# Side-chain swaps in a minibinder against GTP-dependent dephospho-CoA kinase

The target was the GTP-dependent dephospho-CoA kinase from the Stenosarchaea group.

Target sequence: MKLTPTVEAILKRPLGVLIRGDPPQPYGILSMSFGHELPIVAVGDVVTKSLEDEGITPILSIFDGHTKRRSMNTAEELRAKADMVVSNPRSAITRELWDAIKHCDFNYRKLFIDGEEDLATLPAILFAPEGSLVVYGQPDEGIVVVHITDEKRDEVRSILAMMEGETWN

Starting minibinder sequence: SEIKEISFDLSDKSYGVAKQVEKEIRKMVKEGYSDDEIIERAMEIFKENGMTSKEILDIVEFLLRVVLYGGNPRLIRIVKKLLKKVQ

The predicted pose of the binder on its target:
Amino acid sequence: MKLTPTVEAILKRPLGVLIRGDPPQPYGILSMSFGHELPIVAVGDVVTKSLEDEGITPILSIFDGHTKRRSMNTAEELRAKADMVVSNPRSAITRELWDAIKHCDFNYRKLFIDGEEDLATLPAILFAPEGSLVVYGQPDEGIVVVHITDEKRDEVRSILAMMEGETWN
Amino acid sequence: SEIKEISFDLSDKSYGVAKQVEKEIRKMVKEGYSDDEIIERAMEIFKENGMTSKEILDIVEFLLRVVLYGGNPRLIRIVKKLLKKVQ
Repeated sequence: MKLTPTVEAILKRPLGVLIRGDPPQPYGILSMSFGHELPIVAVGDVVTKSLEDEGITPILSIFDGHTKRRSMNTAEELRAKADMVVSNPRSAITRELWDAIKHCDFNYRKLFIDGEEDLATLPAILFAPEGSLVVYGQPDEGIVVVHITDEKRDEVRSILAMMEGETWN
Repeated sequence: SEIKEISFDLSDKSYGVAKQVEKEIRKMVKEGYSDDEIIERAMEIFKENGMTSKEILDIVEFLLRVVLYGGNPRLIRIVKKLLKKVQ
């Protein structure tokens, strides 16, 4: 599947609740709102580290090792620790990425993406367990928290139907 | 879909006290304390931290937004009662 101008415009807006602020503040608000036991899928290196610093281990972490923070692990280190490694070029969702998330058991797994992670949020919302959260970064604003419900999955299916190329179920 | 946003301007000290109070409320709920006992403990924490009346109101308004977002009915009830006490 490939990104279209229509989908790009839709994805400029948060898919869920925007919690504004710089780390660690948004993650403290998240933990105060839901406690430490709610299942979370983390999309992004900073999101994963910030949740772990808050004492929350994500049920799935999705990352590509592209961060400007010098305190973060290198791409090589992250790849070496991953349970799954997939290729995903910019502005695309590959079948490889789709299948890795679709068939994930969400048992505290690490998915390394050779490429770009940003569109992984869409299959993450679609396949994450009912009642869990999908958390991703909103550049220069904070984090977005997506509560996984059938309504949110249907919203994502509608967005995916506007992508270019083959759609999968 | 409707976009929801959370943004709060608390000092680092007030944010730290908010986290302390939230943690204590959750602990006391788990341990079976009454709403009134929990509210009394929250007021003690504010006093121990030297919070002004303005700071206490700001913290409690922040906590209300946090528990409303979390959706726990017991925590919502406790923080609403706490807000009435500090207004």

All structures and effects on binding described here came from computation, not from measurement.

## The N-terminal loop and helix 3

With I6E, the first candidate was predicted to bind less avidly than the starting design, which remained the template (the best design so far). Ile6, in the binder's N-terminal loop, had rested against target Val17 and Ile19 and formed backbone hydrogen bonds with Leu18 and Arg20 of the same target strand. Glu6 kept no stable contact, and binder Ser7 lost its packing on target Arg20. A charge probably suited this nonpolar patch too poorly to hold the backbone pairing in place.

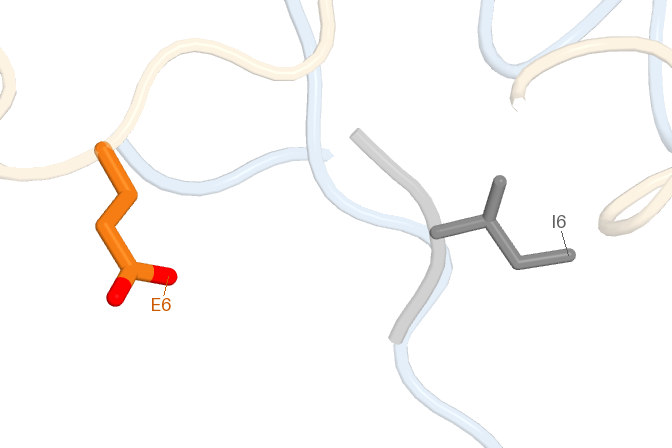
I6E, with the old binder laid onto the new pose, the old side chain gray and the new one orange; target residues, blue in close-ups, are too distant to appear here. Throughout, dashed lines are the polar contacts of just the one model drawn; the description keeps to bonds found in a majority of the models.

The binding outlook for K4Q was likely neutral. Gln4 kept the loop's backbone hydrogen bond to target Leu18 and added packing on target Val17, while binder Ile6 slipped off target Ile19. A bond made through the main chain could presumably be supplied by either residue.

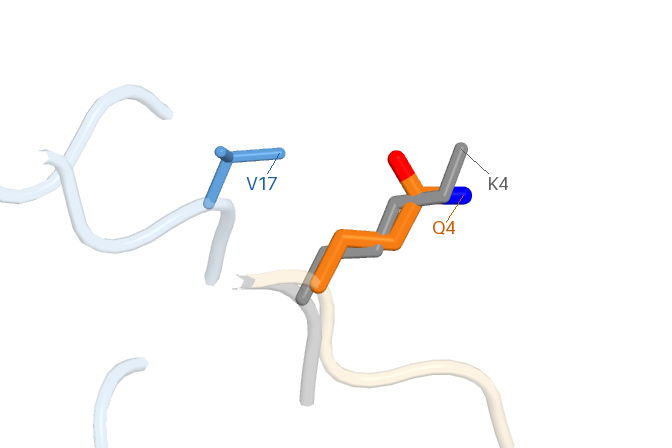
K4Q beside target Val17.

What F62M did to predicted binding was leave it about as it was. Phe62, in binder helix 3, had touched Ile29 and Met32 on a target helix, whereas Met62 reached only Met32. Another sizeable hydrophobic side chain appeared to be an adequate substitute.

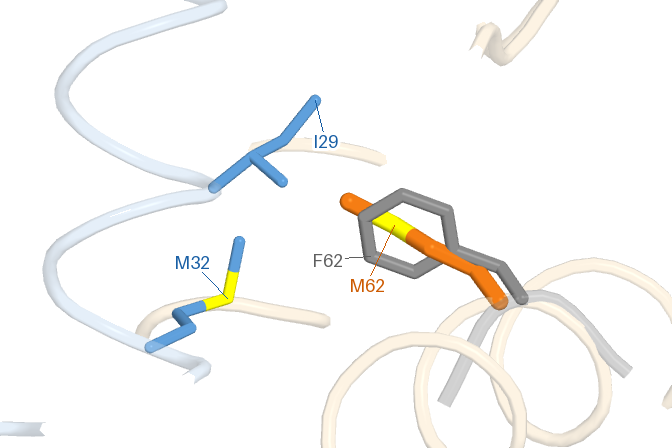
F62M with target Ile29 and Met32.

With G70M, the binder was expected to hold the target far less avidly. Gly70 in helix 3 had only grazed target Ser33 and Phe34. Met70 pressed against Ser33, and binder Val66 lost both its packing and its backbone hydrogen bond there, suggesting that the added bulk kept the helix from seating closely.

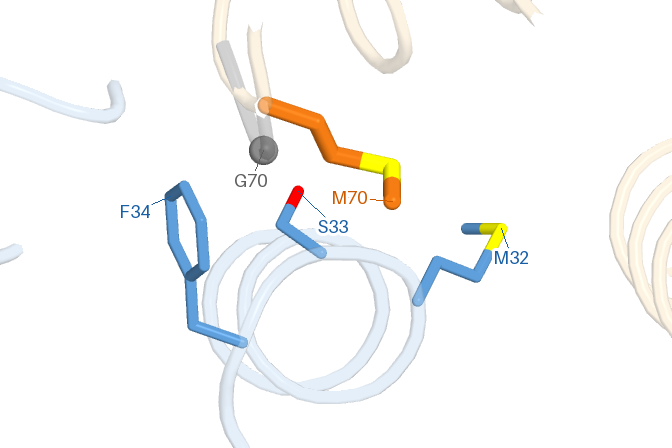
G70M with target Met32, Ser33 and Phe34.

## Helix 1 and target Met32

For E22D, the computed outlook was neutral. The shorter acid in binder helix 1 still lay against target Met32, and binder Ile6 gained a contact with target Ile29. The extra reach of glutamate seemed unnecessary.

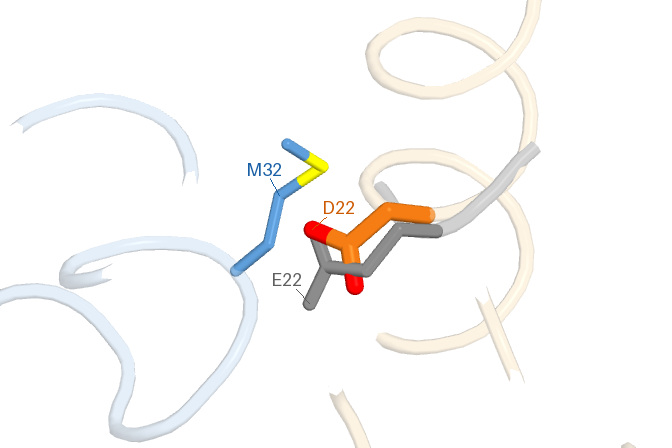
E22D next to target Met32.

What A18N did to modelled binding was weaken it greatly. Both alanine and asparagine at this helix 1 position only brushed target Met32. Elsewhere, binder Tyr15 lost its hydrogen bond to target Gln25, binder Ser7 left target Arg20, and binder Ile6 shifted from target Ile19 to Ile29. These changes did not clearly account for so large a drop, though a bigger, polar side chain may have disturbed the seating of the helix.

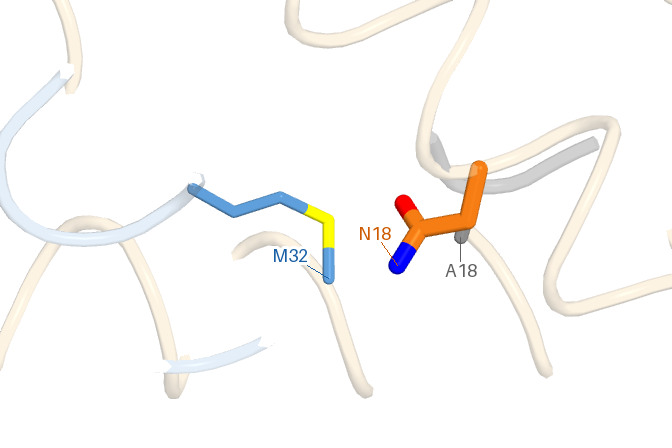
A18N near target Met32.

With R26Q, the binder was predicted to bind much as before. Arg26 in helix 1 had donated hydrogen bonds to the backbone of target Met32 and Ser33, while Gln26 scarcely reached Met32. Those bonds may have offered little net benefit, as is common where water can take their place.

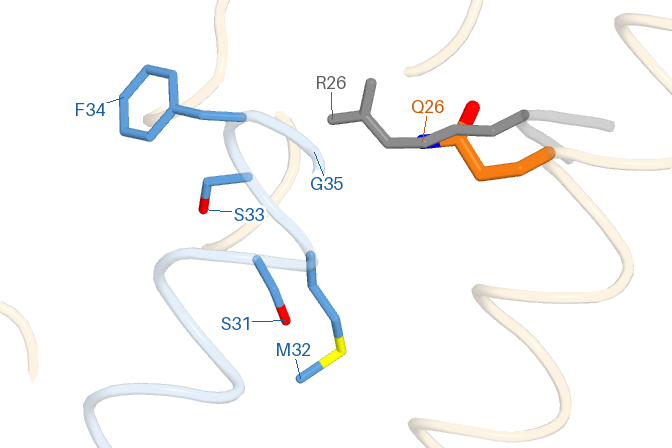
R26Q with target residues Ser31 through Gly35.

## Along the target strand and around Ser33

The binding outlook for I3L was likely neutral. Ile3 in the binder's loop had no lasting contact with the target. Leu3 reached target Val17, but binder Ile6 lost its contact with target Ile19, so packing seemed to be redistributed more than increased.

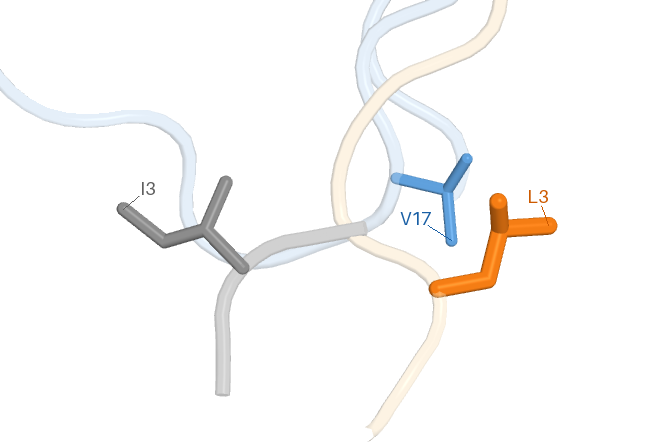
I3L beside target Val17, with the old binder laid onto the new pose.

The predicted effect of V66R was to weaken binding severely. Val66 in helix 3 had nestled against target Met32 and Ser33, with a backbone hydrogen bond to the latter. The arginine candidate could not be placed reliably on the target, so its contacts were unknown. A long, charged side chain probably could not fit this close, largely nonpolar site.

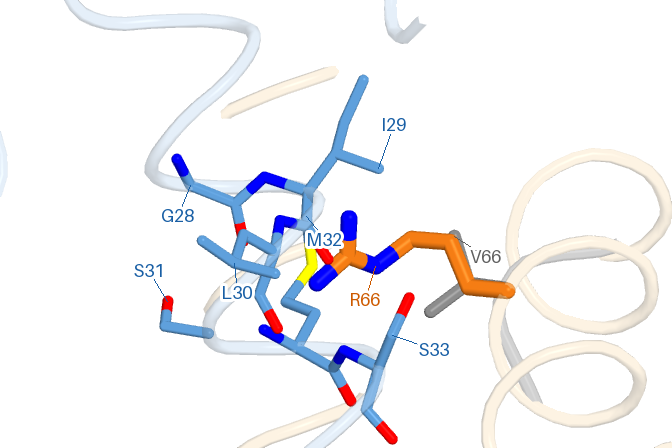
V66R laid onto the earlier design's pose, with target residues Gly28 through Ser33.

With E5I, the binder was expected to bind about as avidly as the template. Ile5 in the loop preserved the packing on target Leu18 and Arg20 but gave up glutamate's salt bridge to that arginine. The charge pair therefore appeared dispensable.

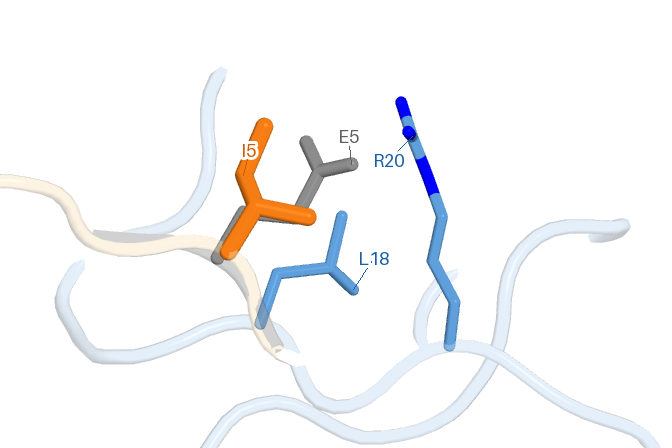
E5I with target Leu18 and Arg20.

For I3M, the modelled outlook was neutral. Neither isoleucine nor methionine made a persistent target contact from this loop position, consistent with a place at the fringe of the interface.

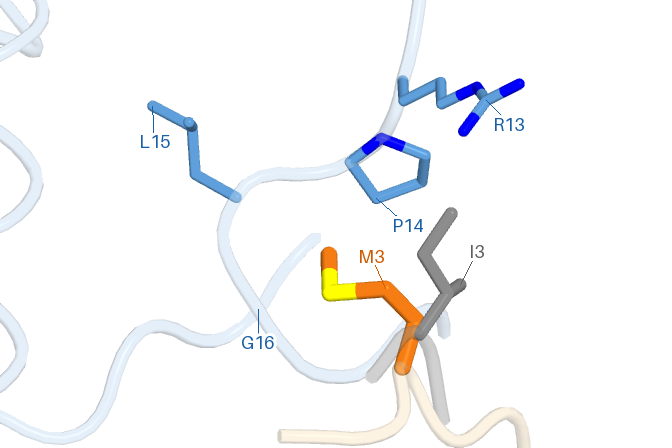
I3M with target Arg13, Pro14, Leu15 and Gly16.

What G70Y did to computed binding was weaken it sharply. Tyr70 leaned on target Ser33, which glycine had hardly touched. Binder Val66 lost its packing on target Met32 and its hydrogen bond to target Ser33, and the salt bridge from binder Lys19 to target Glu54 broke. As with methionine, a large side chain here probably wedged the surfaces apart.

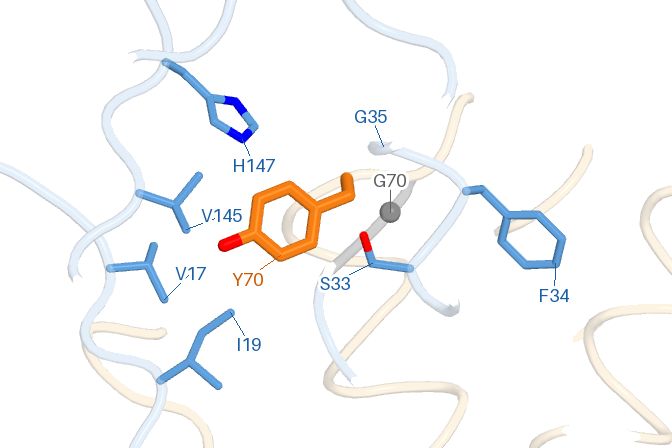
G70Y among target Val17, Ile19, Ser33, Phe34, Gly35, Val145 and His147.

With I3V, the binder was predicted to hold the target much as before. Val3 just skimmed target Val17, where isoleucine had made no stable contact. All the nonpolar side chains tried at this position thus seemed interchangeable.

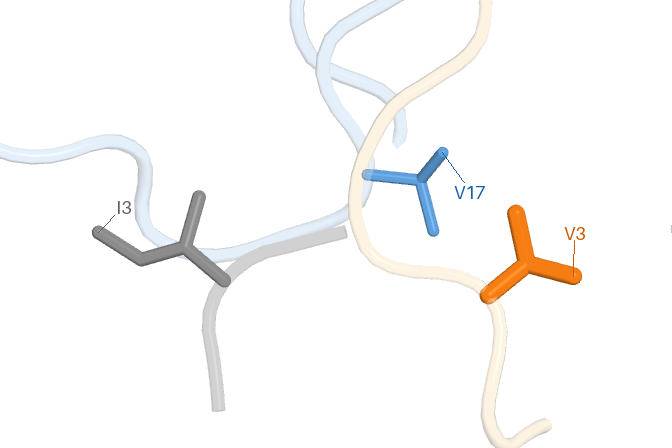
I3V near target Val17, with the old binder laid onto the new pose.

The computed outlook for Y69D was strongly negative. Tyr69 in helix 3 had spanned Val17 on the target strand and Ser33 and Phe34 on the target helix. No dependable bound arrangement emerged with aspartate, probably because it removed a broad ring and brought a charge to a mostly hydrophobic surface.

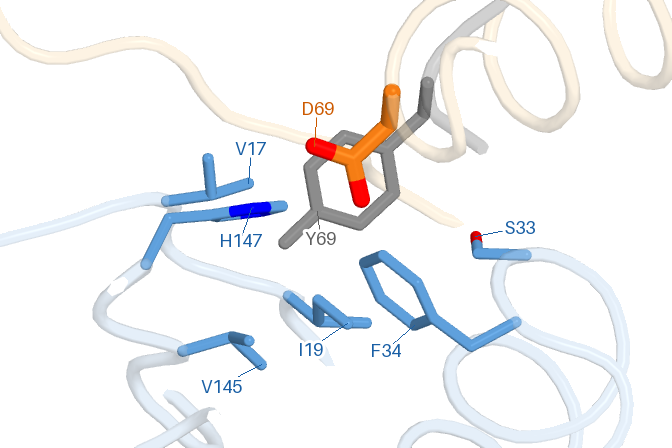
Y69D with target Val17, Ile19, Ser33, Phe34, Val145 and His147.

## The target helix and its neighboring strands

What V66I did to predicted binding was leave it essentially unchanged. Ile66 stayed on target Met32 and reached target Ile29, but gave up the packing and hydrogen bond at target Ser33. A slightly larger aliphatic side chain evidently fitted. The result also suggested that losing those Ser33 contacts was not enough to explain the swaps at binder Gly70.

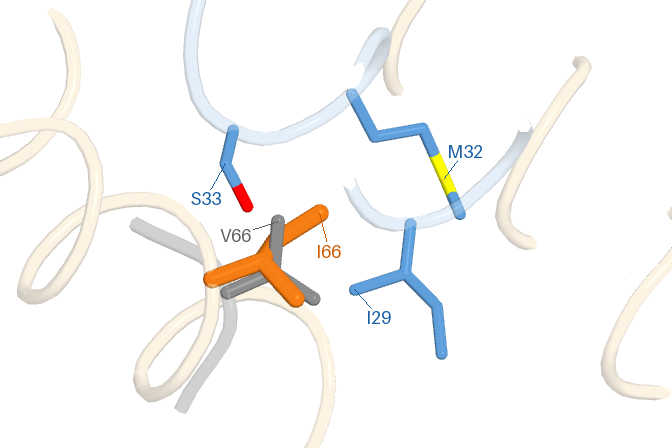
V66I with target Ile29, Met32 and Ser33.

With Y15F, the binder was predicted to bind more avidly, and this candidate became the template. Tyr15 in helix 1 had touched target Gln25 and Met32 and hydrogen-bonded to the Gln25 backbone. Phe15 lost that bond but lay across target Gln25, Gly28, Ile29 and Met32. Binder Asp12 also gained a hydrogen bond to target Gln25, and binder Arg26 met target Gly35. Without its hydroxyl, the ring may have been free to settle into the shallow space that Gly28 leaves on the target helix.

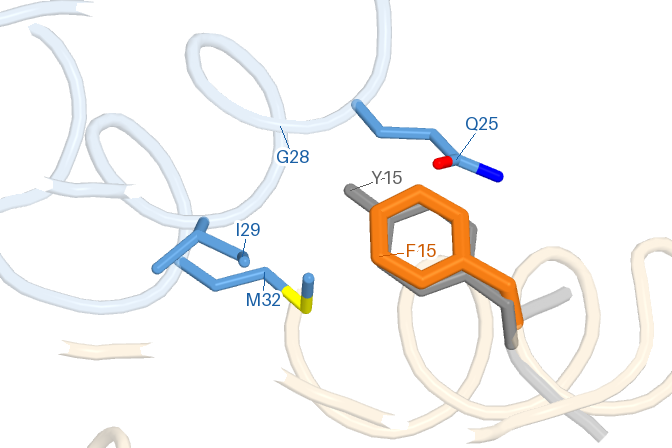
Y15F with target Gln25, Gly28, Ile29 and Met32.

The binding outlook for F8S was likely positive, and the swap was carried forward alongside Y15F. In the template, Phe8 of the loop had rested on target Gln25 and Ile29, which Ser8 only brushed. Binder Ile6 also lost its contact with target Val17, binder Ser7 its contact with target Arg20, and binder Asp12 its new hydrogen bond. These losses did not explain the gain. One possibility was that the small serine eased crowding near binder Phe15, which used the same target residues.

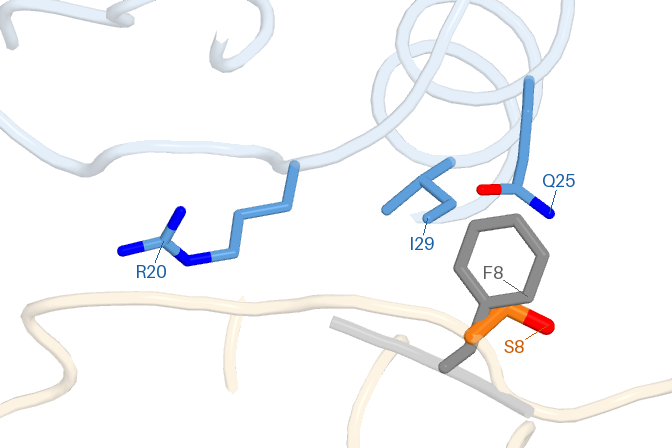
F8S with target Arg20, Gln25 and Ile29.

The modelled effect of Y69F was to leave binding about level with the template, and the swap was not kept. Phe69 retained the contacts with target Val17, Ser33 and Phe34 and added target Ile19 and Val145. Together with Y69D, this suggested that the ring mattered and the hydroxyl did not.

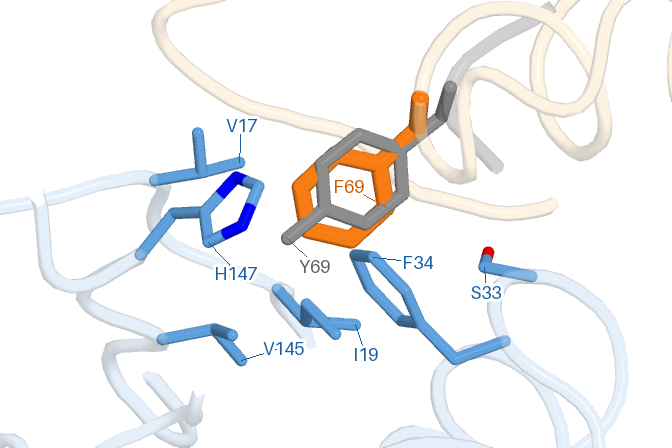
Y69F with target Val17, Ile19, Ser33, Phe34, Val145 and His147.

## The interface as a whole

The best design combined Y15F and F8S, and its predicted binding was far better than that of the starting design.

Final sequence: SEIKEISSDLSDKSFGVAKQVEKEIRKMVKEGYSDDEIIERAMEIFKENGMTSKEILDIVEFLLRVVLYGGNPRLIRIVKKLLKKVQ

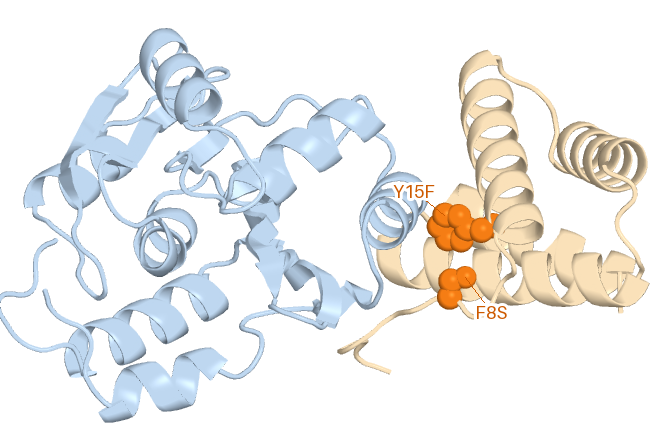
The whole final complex, with the target pale blue, the binder pale orange and the side chains changed by F8S and Y15F as orange spheres.

The predictions favored a binder that paired its N-terminal loop with the target strand at Leu18 and Arg20 and covered the adjacent target helix, especially Ile29 and Met32, with nonpolar side chains. On the binder, this meant a hydrophobic residue such as isoleucine at position 6, phenylalanine over tyrosine at 15, phenylalanine or methionine at 62, valine or isoleucine at 66, and an aromatic ring at 69. Small residues were preferred nearby: serine at 8, alanine at 18 and glycine at 70.

Binder positions 3, 4, 5, 22 and 26 tolerated the swaps tried, even where a salt bridge or side-chain hydrogen bonds were lost. The predictions argued against putting a charge at 6, 66 or 69, asparagine at 18, or bulk at 70.